The target was an amino acid aminotransferase from Cytophagales.

Target sequence: MKRVLFLAVIVSFAAISSKAQGYTVFGESFKPGNSLVNVNDLTEEMKDMTVEVKGEVVEVCQVKGCWMKIKMDNGETMRVTFKDYGFFMPKDLAGNSIIFKGVPTVATTSVEDLQHYAKDAGRSDAEVAQITQPKVEMTFEATGVLVPAAF

Starting minibinder: MSELEREIREIIRRVLEESYENLLELYGKGDEAEFRQDVYDGEKAFAMKEFMKEKGKEKLSEEAKKLFKEVIYELAEEVFARLEEDKKAQQ

Here is the predicted structure of the unmutated complex.
């Protein structure tokens, strides 16, 4: 029993390492450098700086692949969008580890947009009128994404 | 209506029509508000990309960005109504 458990762990680790060796490039090509960081190590001091990040995709937009969500600690996620709408992610990318390059940013959804979303979802006029503050969140704008070639 | 607005309407309509079967498959399978937001954001972004490609990869003016936002909100409503009718027809 112990030997089977060790074998399974070793095989899983090796498979992950093998996937990290080959990439399909989306957007601008880049070669990961020594400054590659884990998504959980991003800080507010890195805002507006170009960084290279590794992380696991937990969700991709099923309409057009125009955003993805990267797993963070404590069950939170980071939304990633793509610069100048120049490329989109495969819709079946969730569960894969990737490397992406770009800029951590602050995204604001206006009161007007939030109210429009609420109206379209069938919220009452009273419920819509209670939306008075914009939504502000930390996001990431990517210029290039490296996806395992065999995902 | 301006020529810019007419061009933006045409490309959004084309993109929404090309996407329709995918949207019908997704409709009703998840949170409706999130689905509508994904249509507004995703189809708009794709239409903007196609517009820039057709115009030789120009950057979008602020006027064009505003029009894409306004027109997707308008034309997606027609799509949502059609999705509701077609889903009912599937029983």
């Amino acid at each position: 029993m112990k030997r089977v458990l060790f074998l399974a762990v070793i095989v899983s680790f090796a498979a992950i390492s093998s996937k990290a060796q080959g990439y399909t490039v989306f957007g601008e090509s880049f070669k990961p450098g020594n400054s590659l960081v884990n998504v959980n190590d991003l800080t507010e001091e890195m805002k507006d700086m170009t960084v290279e990040v590794k992380g696991e995709v937990v969700e991709v937009c099923q309409v057009k692949g125009c955003w993805m969500k990267i797993k963070m600690d404590n069950g939170e996620t980071m939304r990633v969008t793509f610069k100048d709408y120049g490329f989109f992610m495969p819709k079946d990318l969730a569960g894969n580890s990737i490397i992406f390059k770009g800029v951590p940013t602050v995204a604001t959804t206006s009161v007007e947009d939030l109210q429009h979303y609420a109206k379209d979802a069938g919220r009452s006029d009273a419920e819509v009128a209670q939306i008075t503050q914009p939504k502000v969140e930390m996001t990431f704008e990517a210029t290039g994404v490296l996806v395992p070639a065999a995902f | 209506m301006s020529e810019l607005e007419r061009e933006i309407r045409e490309i959004i309509r084309r993109v929404l029509e090309e996407s329709y079967e995918n949207l019908l498959e997704l409709y009703g399978k998840g949170d409706e508000a999130e689905f509508r937001q994904d249509v507004y954001d995703g189809e708009k972004a794709f239409a903007m990309k196609e517009f820039m490609k057709e115009k030789g990869k120009e950057k979008l003016s602020e006027e064009a960005k505003k029009l894409f936002k306004e027109v997707i909100y308008e034309l997606a409503e027609e799509v949502f109504a059609r999705l509701e009718e077609d889903k009912k027809a599937q029983q």

All structures and outcomes described here were computed predictions, and none was measured in an experiment.

The first mutant made three swaps in the binder, S19K+L26W+D38I. On helix 1, S19 had grazed target K64 and L26 had rested against Q62 and V63. On helix 2, D38 had nestled among target C61, V63 and W67, with a hydrogen bond to W67. Predicted binding was far weaker, and the start remained the working design. The mutant could not be placed reliably on the target. Isoleucine lacks the oxygen atoms that let aspartate accept a hydrogen bond, which offered one plausible cause, though any of the swaps could have contributed.

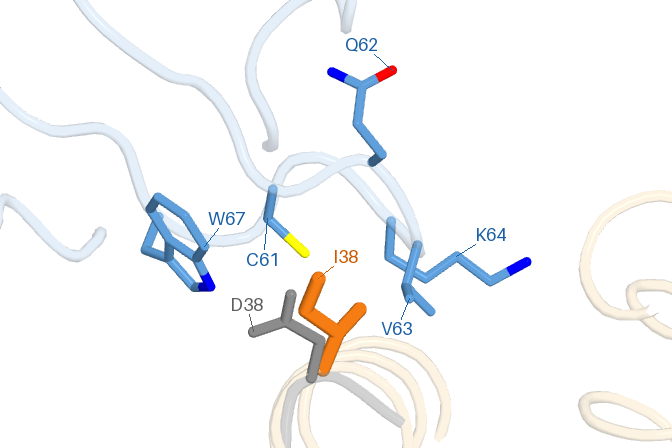
D38I, laid onto the starting design's pose near target C61, V63 and W67, with the old side chain gray, the new one orange and target residues blue. These views use one predicted model apiece and draw its polar contacts as dashes; the text counts only contacts that most of the models share.

A45V+F46I changed neighbors on helix 2, where A45 had touched target Y85 and F88, and F46 had lain against K64 and F88. The pair was expected to hurt badly and was dropped. No trustworthy bound arrangement emerged. Both new side chains branch at the beta carbon, which helices accommodate less readily, and isoleucine also removed an aromatic ring beside target F88. Either effect might have mattered.

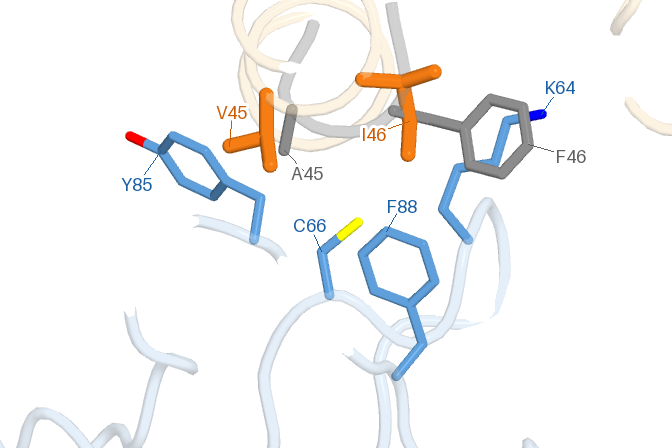
A45V+F46I with target K64, C66, Y85 and F88.

A45Q alone put a longer, polar side chain in place of the alanine beside target Y85 and F88. It was predicted to be neutral, so the working design stayed the same. Glutamine kept the contact with Y85 and met target C66 instead of F88, perhaps an even trade. The position evidently had room for more than a methyl group.

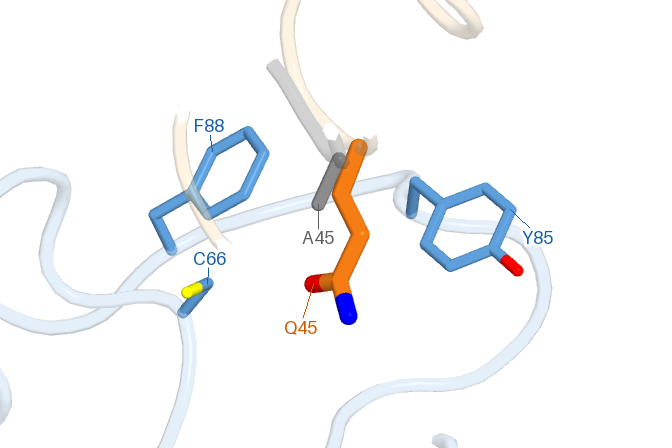
A45Q with target C66, Y85 and F88.

In V39L+K49Y, both on helix 2, the valine had only brushed target V63, while the lysine had stretched along Y85, G86 and F88. This mutant was expected to reduce affinity and was set aside. The new residues kept the same partners, but binder N22 lost its hydrogen bond to the backbone of target Q62, and binder Y40 came away from target Y117. The added bulk may have nudged the binder enough to loosen contacts elsewhere.

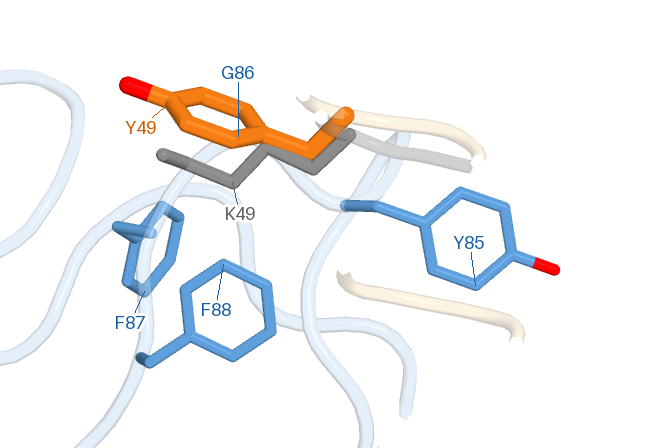
K49Y with target Y85, G86, F87 and F88.

R36W+A45Q combined two helix 2 swaps. R36 had leaned on target D120 and hydrogen-bonded to its backbone, and A45 had sat against target Y85 and F88. Predicted binding was stronger, and this mutant became the working design. W36 preserved both interactions with D120, and Q45 touched both aromatic residues. Since A45Q alone had been neutral, the gain probably came from the tryptophan, by itself or together with the glutamine. The unchanged contacts did not reveal why.

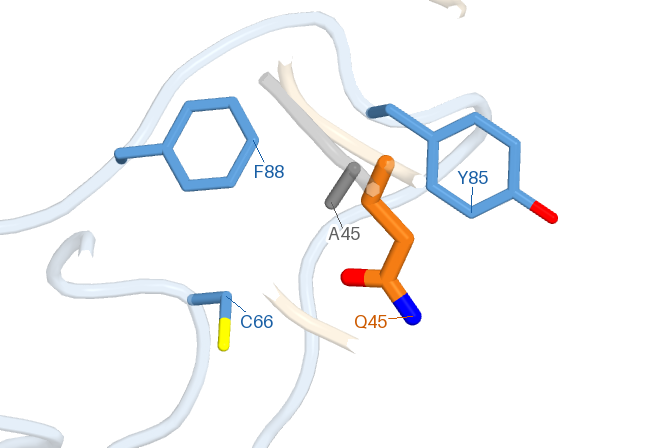
The A45Q swap of R36W+A45Q, with target C66, Y85 and F88.

Y40H replaced a helix 2 tyrosine that had lain across target H116, Y117 and D120 and hydrogen-bonded to D120. Predicted binding was about the same, and the swap was not kept. Histidine retained the hydrogen bond and the contacts with H116 and Y117, but no longer pressed against D120. Meanwhile binder W36 reached target Y117 and A121, and binder D41 formed a hydrogen bond to Y117. A smaller polar ring seemed able to do much the same job.

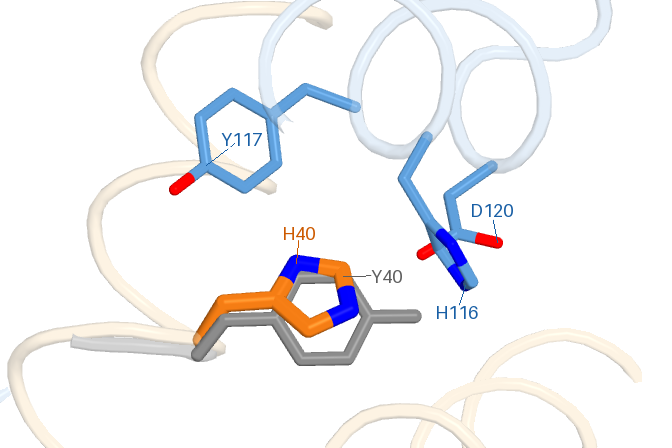
Y40H with target H116, Y117 and D120.

L26W+E32L altered the helix 1 leucine that had touched target Q62 and V63, and a helix 2 glutamate beside target A121. It was predicted to be strongly deleterious and was discarded. L32 still met A121, but W26 reached only Q62. Farther away, binder Q45 lost target F88, and binder K49 lost both G86 and F88. The large indole may have fitted poorly and tilted the binder, although its effect could not be separated from that of E32L.

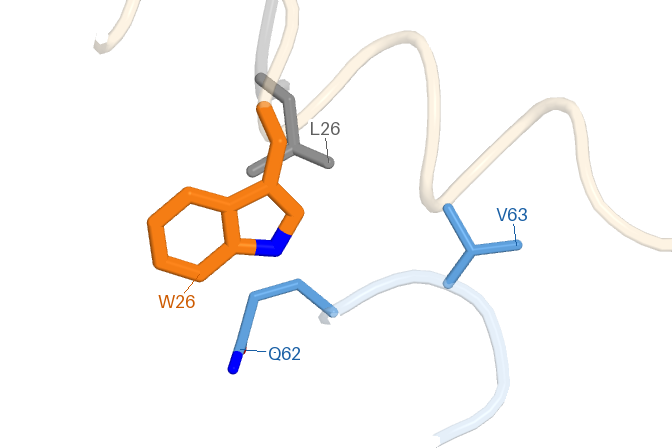
L26W with target Q62 and V63.

L26T+E43P changed the same leucine along with E43 on helix 2, which had contacted target V63 and formed a salt bridge with K64 while lying against it. Affinity was expected to fall sharply, and neither swap was retained. T26 touched only Q62, and P43 only V63. Binder D38 lost target C61, V63 and the hydrogen bond to W67, and ended up near the like-charged target E59. New contacts from binder E18 to target K64 and from binder S19 to target V63 did not compensate. Proline, which has neither a charge nor a backbone NH, probably disturbed the helix as well as removing the salt bridge.

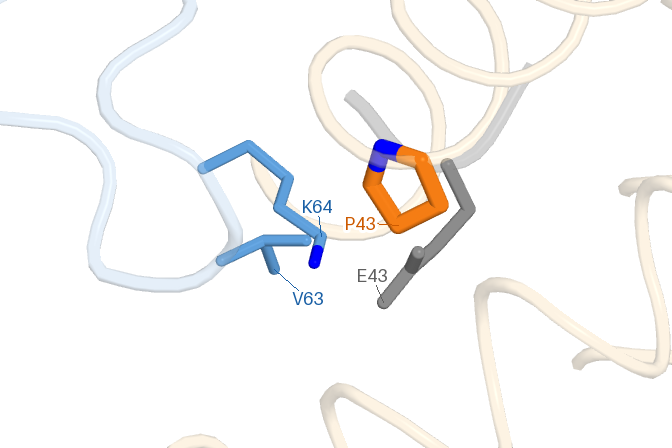
E43P with target V63 and K64.

E32F+F80D involved the glutamate next to target A121 and a helix 3 phenylalanine at the fringe of target D120. Predicted binding was much weaker, leaving the working design unchanged. The complex was too uncertain to assign contacts. An aspartate near D120 could have been repelled, and losing the phenylalanine could have weakened the binder's own packing, but a bulky ring at position 32 was also a suspect.

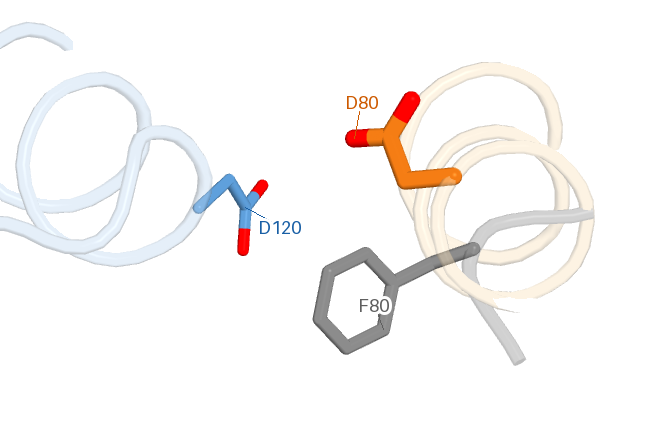
F80D with target D120.

A33Y+V39Y+K69N spanned two helices. On helix 2, A33 had rested on target Y117 and V39 had skimmed V63, while binder K69 on helix 3 had formed a salt bridge with target D113. The combination was expected to hurt greatly and was not adopted. It yielded no dependable binding mode. Two large rings in place of small side chains might have crowded the interface, and asparagine could not supply the lost charge.

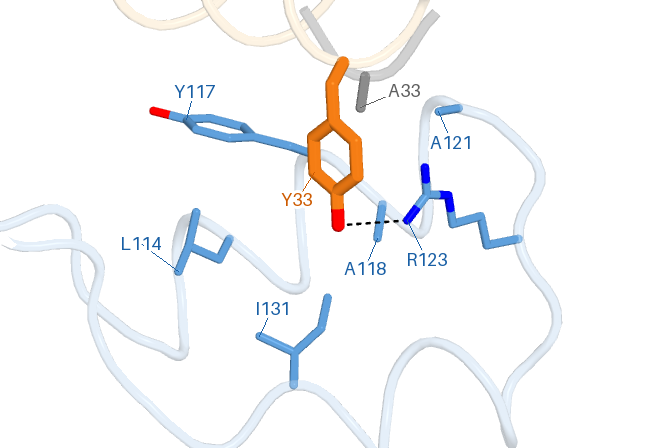
A33Y with target residues including L114, Y117, A118 and A121.

V15H changed a helix 1 valine that had made only glancing contact with target K64. This single swap was predicted to be highly deleterious, so valine stayed. Histidine was just as peripheral, yet binder E43, Q45 and M48 lost their respective contacts with target V63, F88 and Y85. Binder W36 gained target A121 and binder D38 gained a salt bridge to target R79, without offsetting the losses. The valine may have helped hold the binder's helices in position, a role that a larger, polar ring would fill poorly.

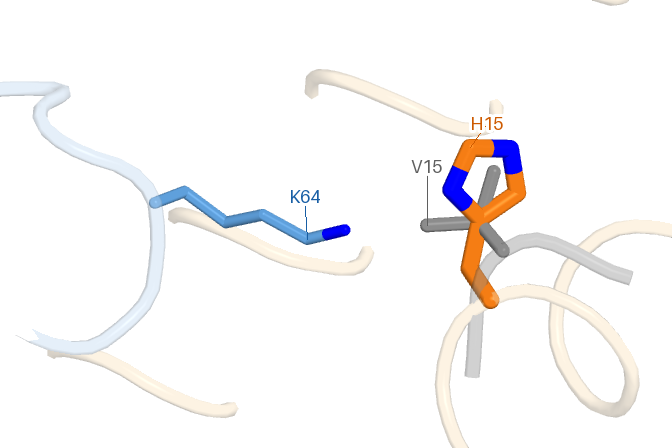
V15H with target K64.

E32Q turned the helix 2 glutamate beside target A121 into its amide. The swap was expected to enhance affinity, and it joined R36W+A45Q in the working design. Glutamine touched the same alanine, so the contacts offered no explanation. Removing a negative charge near target D120 while preserving size and polarity might have been favorable. Leucine and phenylalanine had also removed that charge, but both were nonpolar and had come with other swaps.

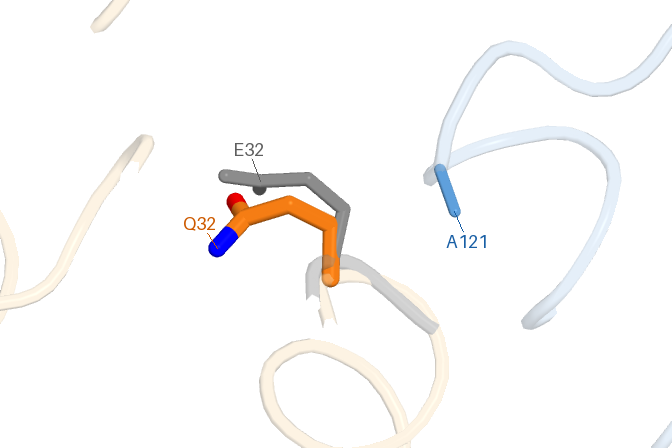
E32Q with target A121.

Q32M+Y73N replaced that glutamine, still against target A121, and a helix 3 tyrosine that had hydrogen-bonded to target D113 and leaned on H116. Predicted binding was weaker, and both swaps were left behind. Methionine maintained the A121 contact, whereas N73 lost the hydrogen bond and scarcely reached H116. Asparagine was probably too short to span the gap, though methionine may have shared the cost.

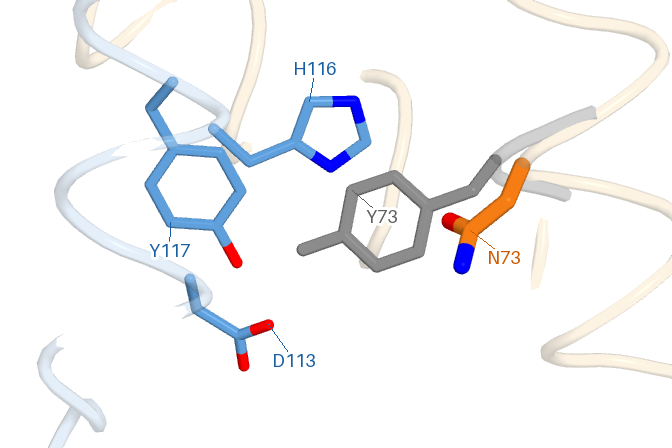
Y73N with target D113, H116 and Y117.

F46Y added a hydroxyl to the helix 2 ring lying against target K64 and F88. It was expected neither to help nor to hurt, and phenylalanine was retained. Tyrosine had the same two partners, suggesting that the ring did the work and the hydroxyl added little.

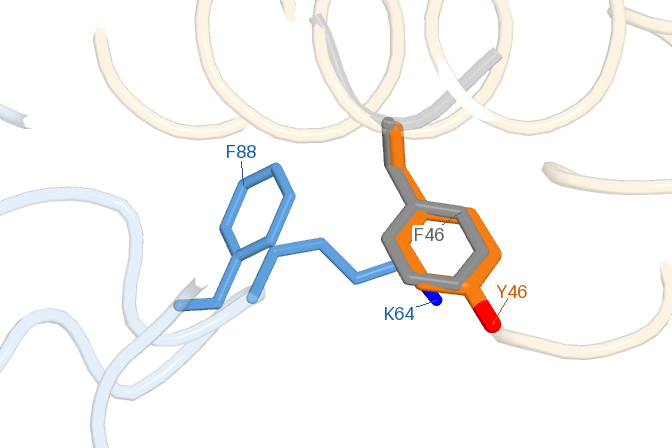
F46Y with target K64 and F88.

E34K+D38I+F46W lay entirely on helix 2. E34 had formed a salt bridge with the target's K69 while sitting near the acidic E59. D38 had occupied the site formed by target C61, V63 and W67, and F46 had met target K64 and F88. The mutant was expected to reduce affinity severely and was rejected. Its position on the target could not be established. Reversing the charge at 34 would have eased one repulsion but created another, isoleucine could not hydrogen-bond to W67, and tryptophan may have been too large.

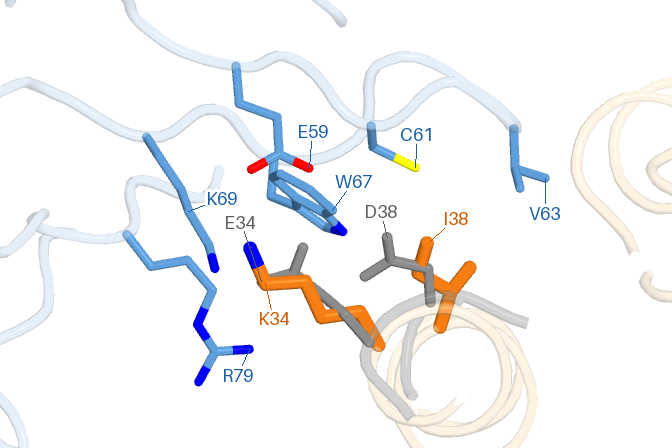
E34K+D38I with target E59, C61, V63, W67, K69 and R79.

In K49N+M52L+K69R, K49 on helix 2 had contacted target G86 and F88, and nearby M52 had just reached D84. Binder K69 on helix 3 had paired with target D113. The set was predicted to be beneficial, and all three swaps entered the working design. N49 hydrogen-bonded to the backbone of target Y85 while still touching F88, L52 made no lasting target contact, and R69 formed salt bridges with both target E112 and D113. A short amide suited to an exposed backbone and a broad guanidinium spanning neighboring acids were both plausible gains, but neither was tested alone.

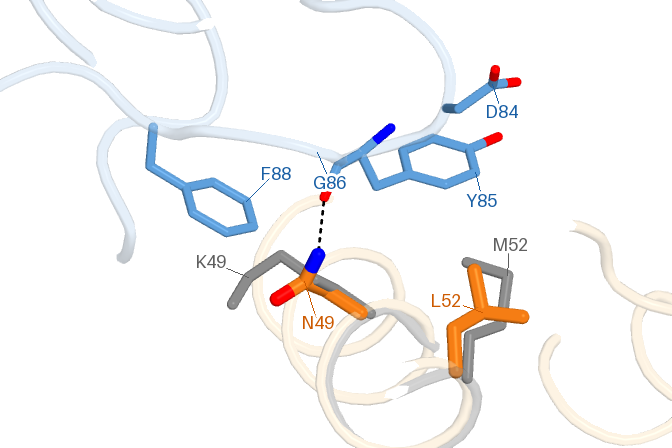
K49N+M52L with target D84, Y85, G86 and F88.

A33K+D38S changed the helix 2 alanine against target Y117 and the aspartate among target C61, V63 and W67. Predicted binding was far weaker, and the working design stood. K33 hardly met Y117, while S38 kept V63 and the hydrogen bond to W67 but lost C61. Binder S19, E34 and F35 picked up target K64, W67 and V63, respectively, and binder N49 lost target F88. Preserving the W67 bond was therefore not enough. Serine may have filled the site poorly, or lysine may have needed more room than alanine had left.

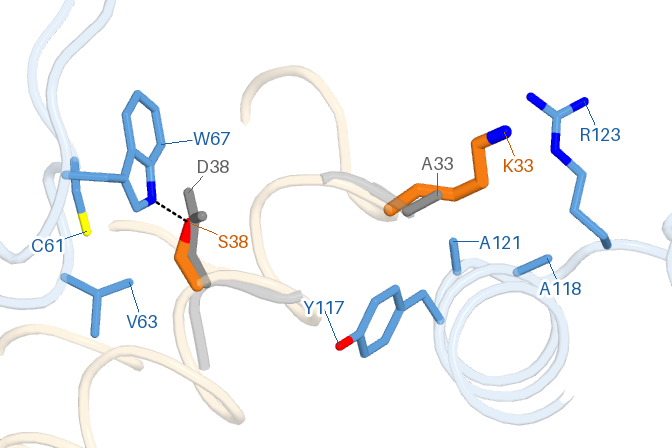
A33K+D38S with target residues including C61, V63, W67 and Y117.

The best design overall carried E32Q+R36W+A45Q+K49N+M52L+K69R. Its predicted binding was far stronger than that of the start, and its interface was modelled with confidence.

Final minibinder: MSELEREIREIIRRVLEESYENLLELYGKGDQAEFWQDVYDGEKQFAMNEFLKEKGKEKLSEEAKKLFREVIYELAEEVFARLEEDKKAQQ

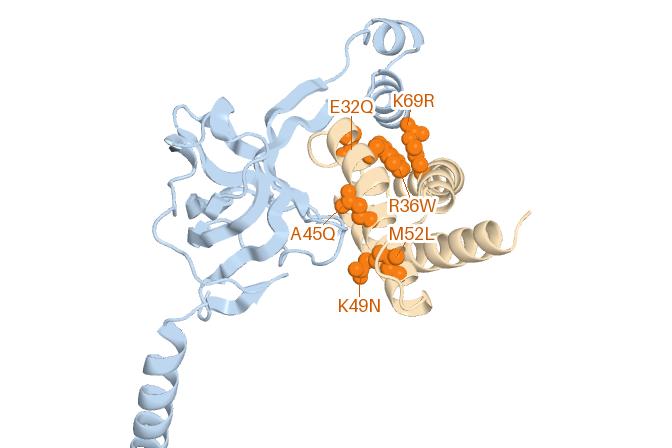
The final complex, with the target pale blue, the binder pale orange and side chains that differ from the start as orange spheres.

Taken together, the predictions favored an interface carried by binder helix 2. Around target C61, V63, K64 and W67, they favored aspartate at binder position 38 and glutamate at 43, supported by N22, L23 and L26 from helix 1. Near target Y85 and F88, the binder did well with phenylalanine or tyrosine at 46, alanine or glutamine at 45, methionine at 48 and a backbone-binding asparagine at 49. Along the target helix from E112 to A121, the preferred binder had a neutral amide at 32, a small residue at 33, tryptophan at 36, a hydrogen-bonding ring at 40, a positive charge at 69 and the long reach of tyrosine at 73.

The predictions argued directly against histidine at binder position 15, despite its marginal contact. The other warnings came from combined swaps and were less certain: avoid proline within helix 2, replacing D38 or L26, shortening Y73, adding bulk at 33 or 39, beta-branched residues at 45 and 46, and an acid at 80.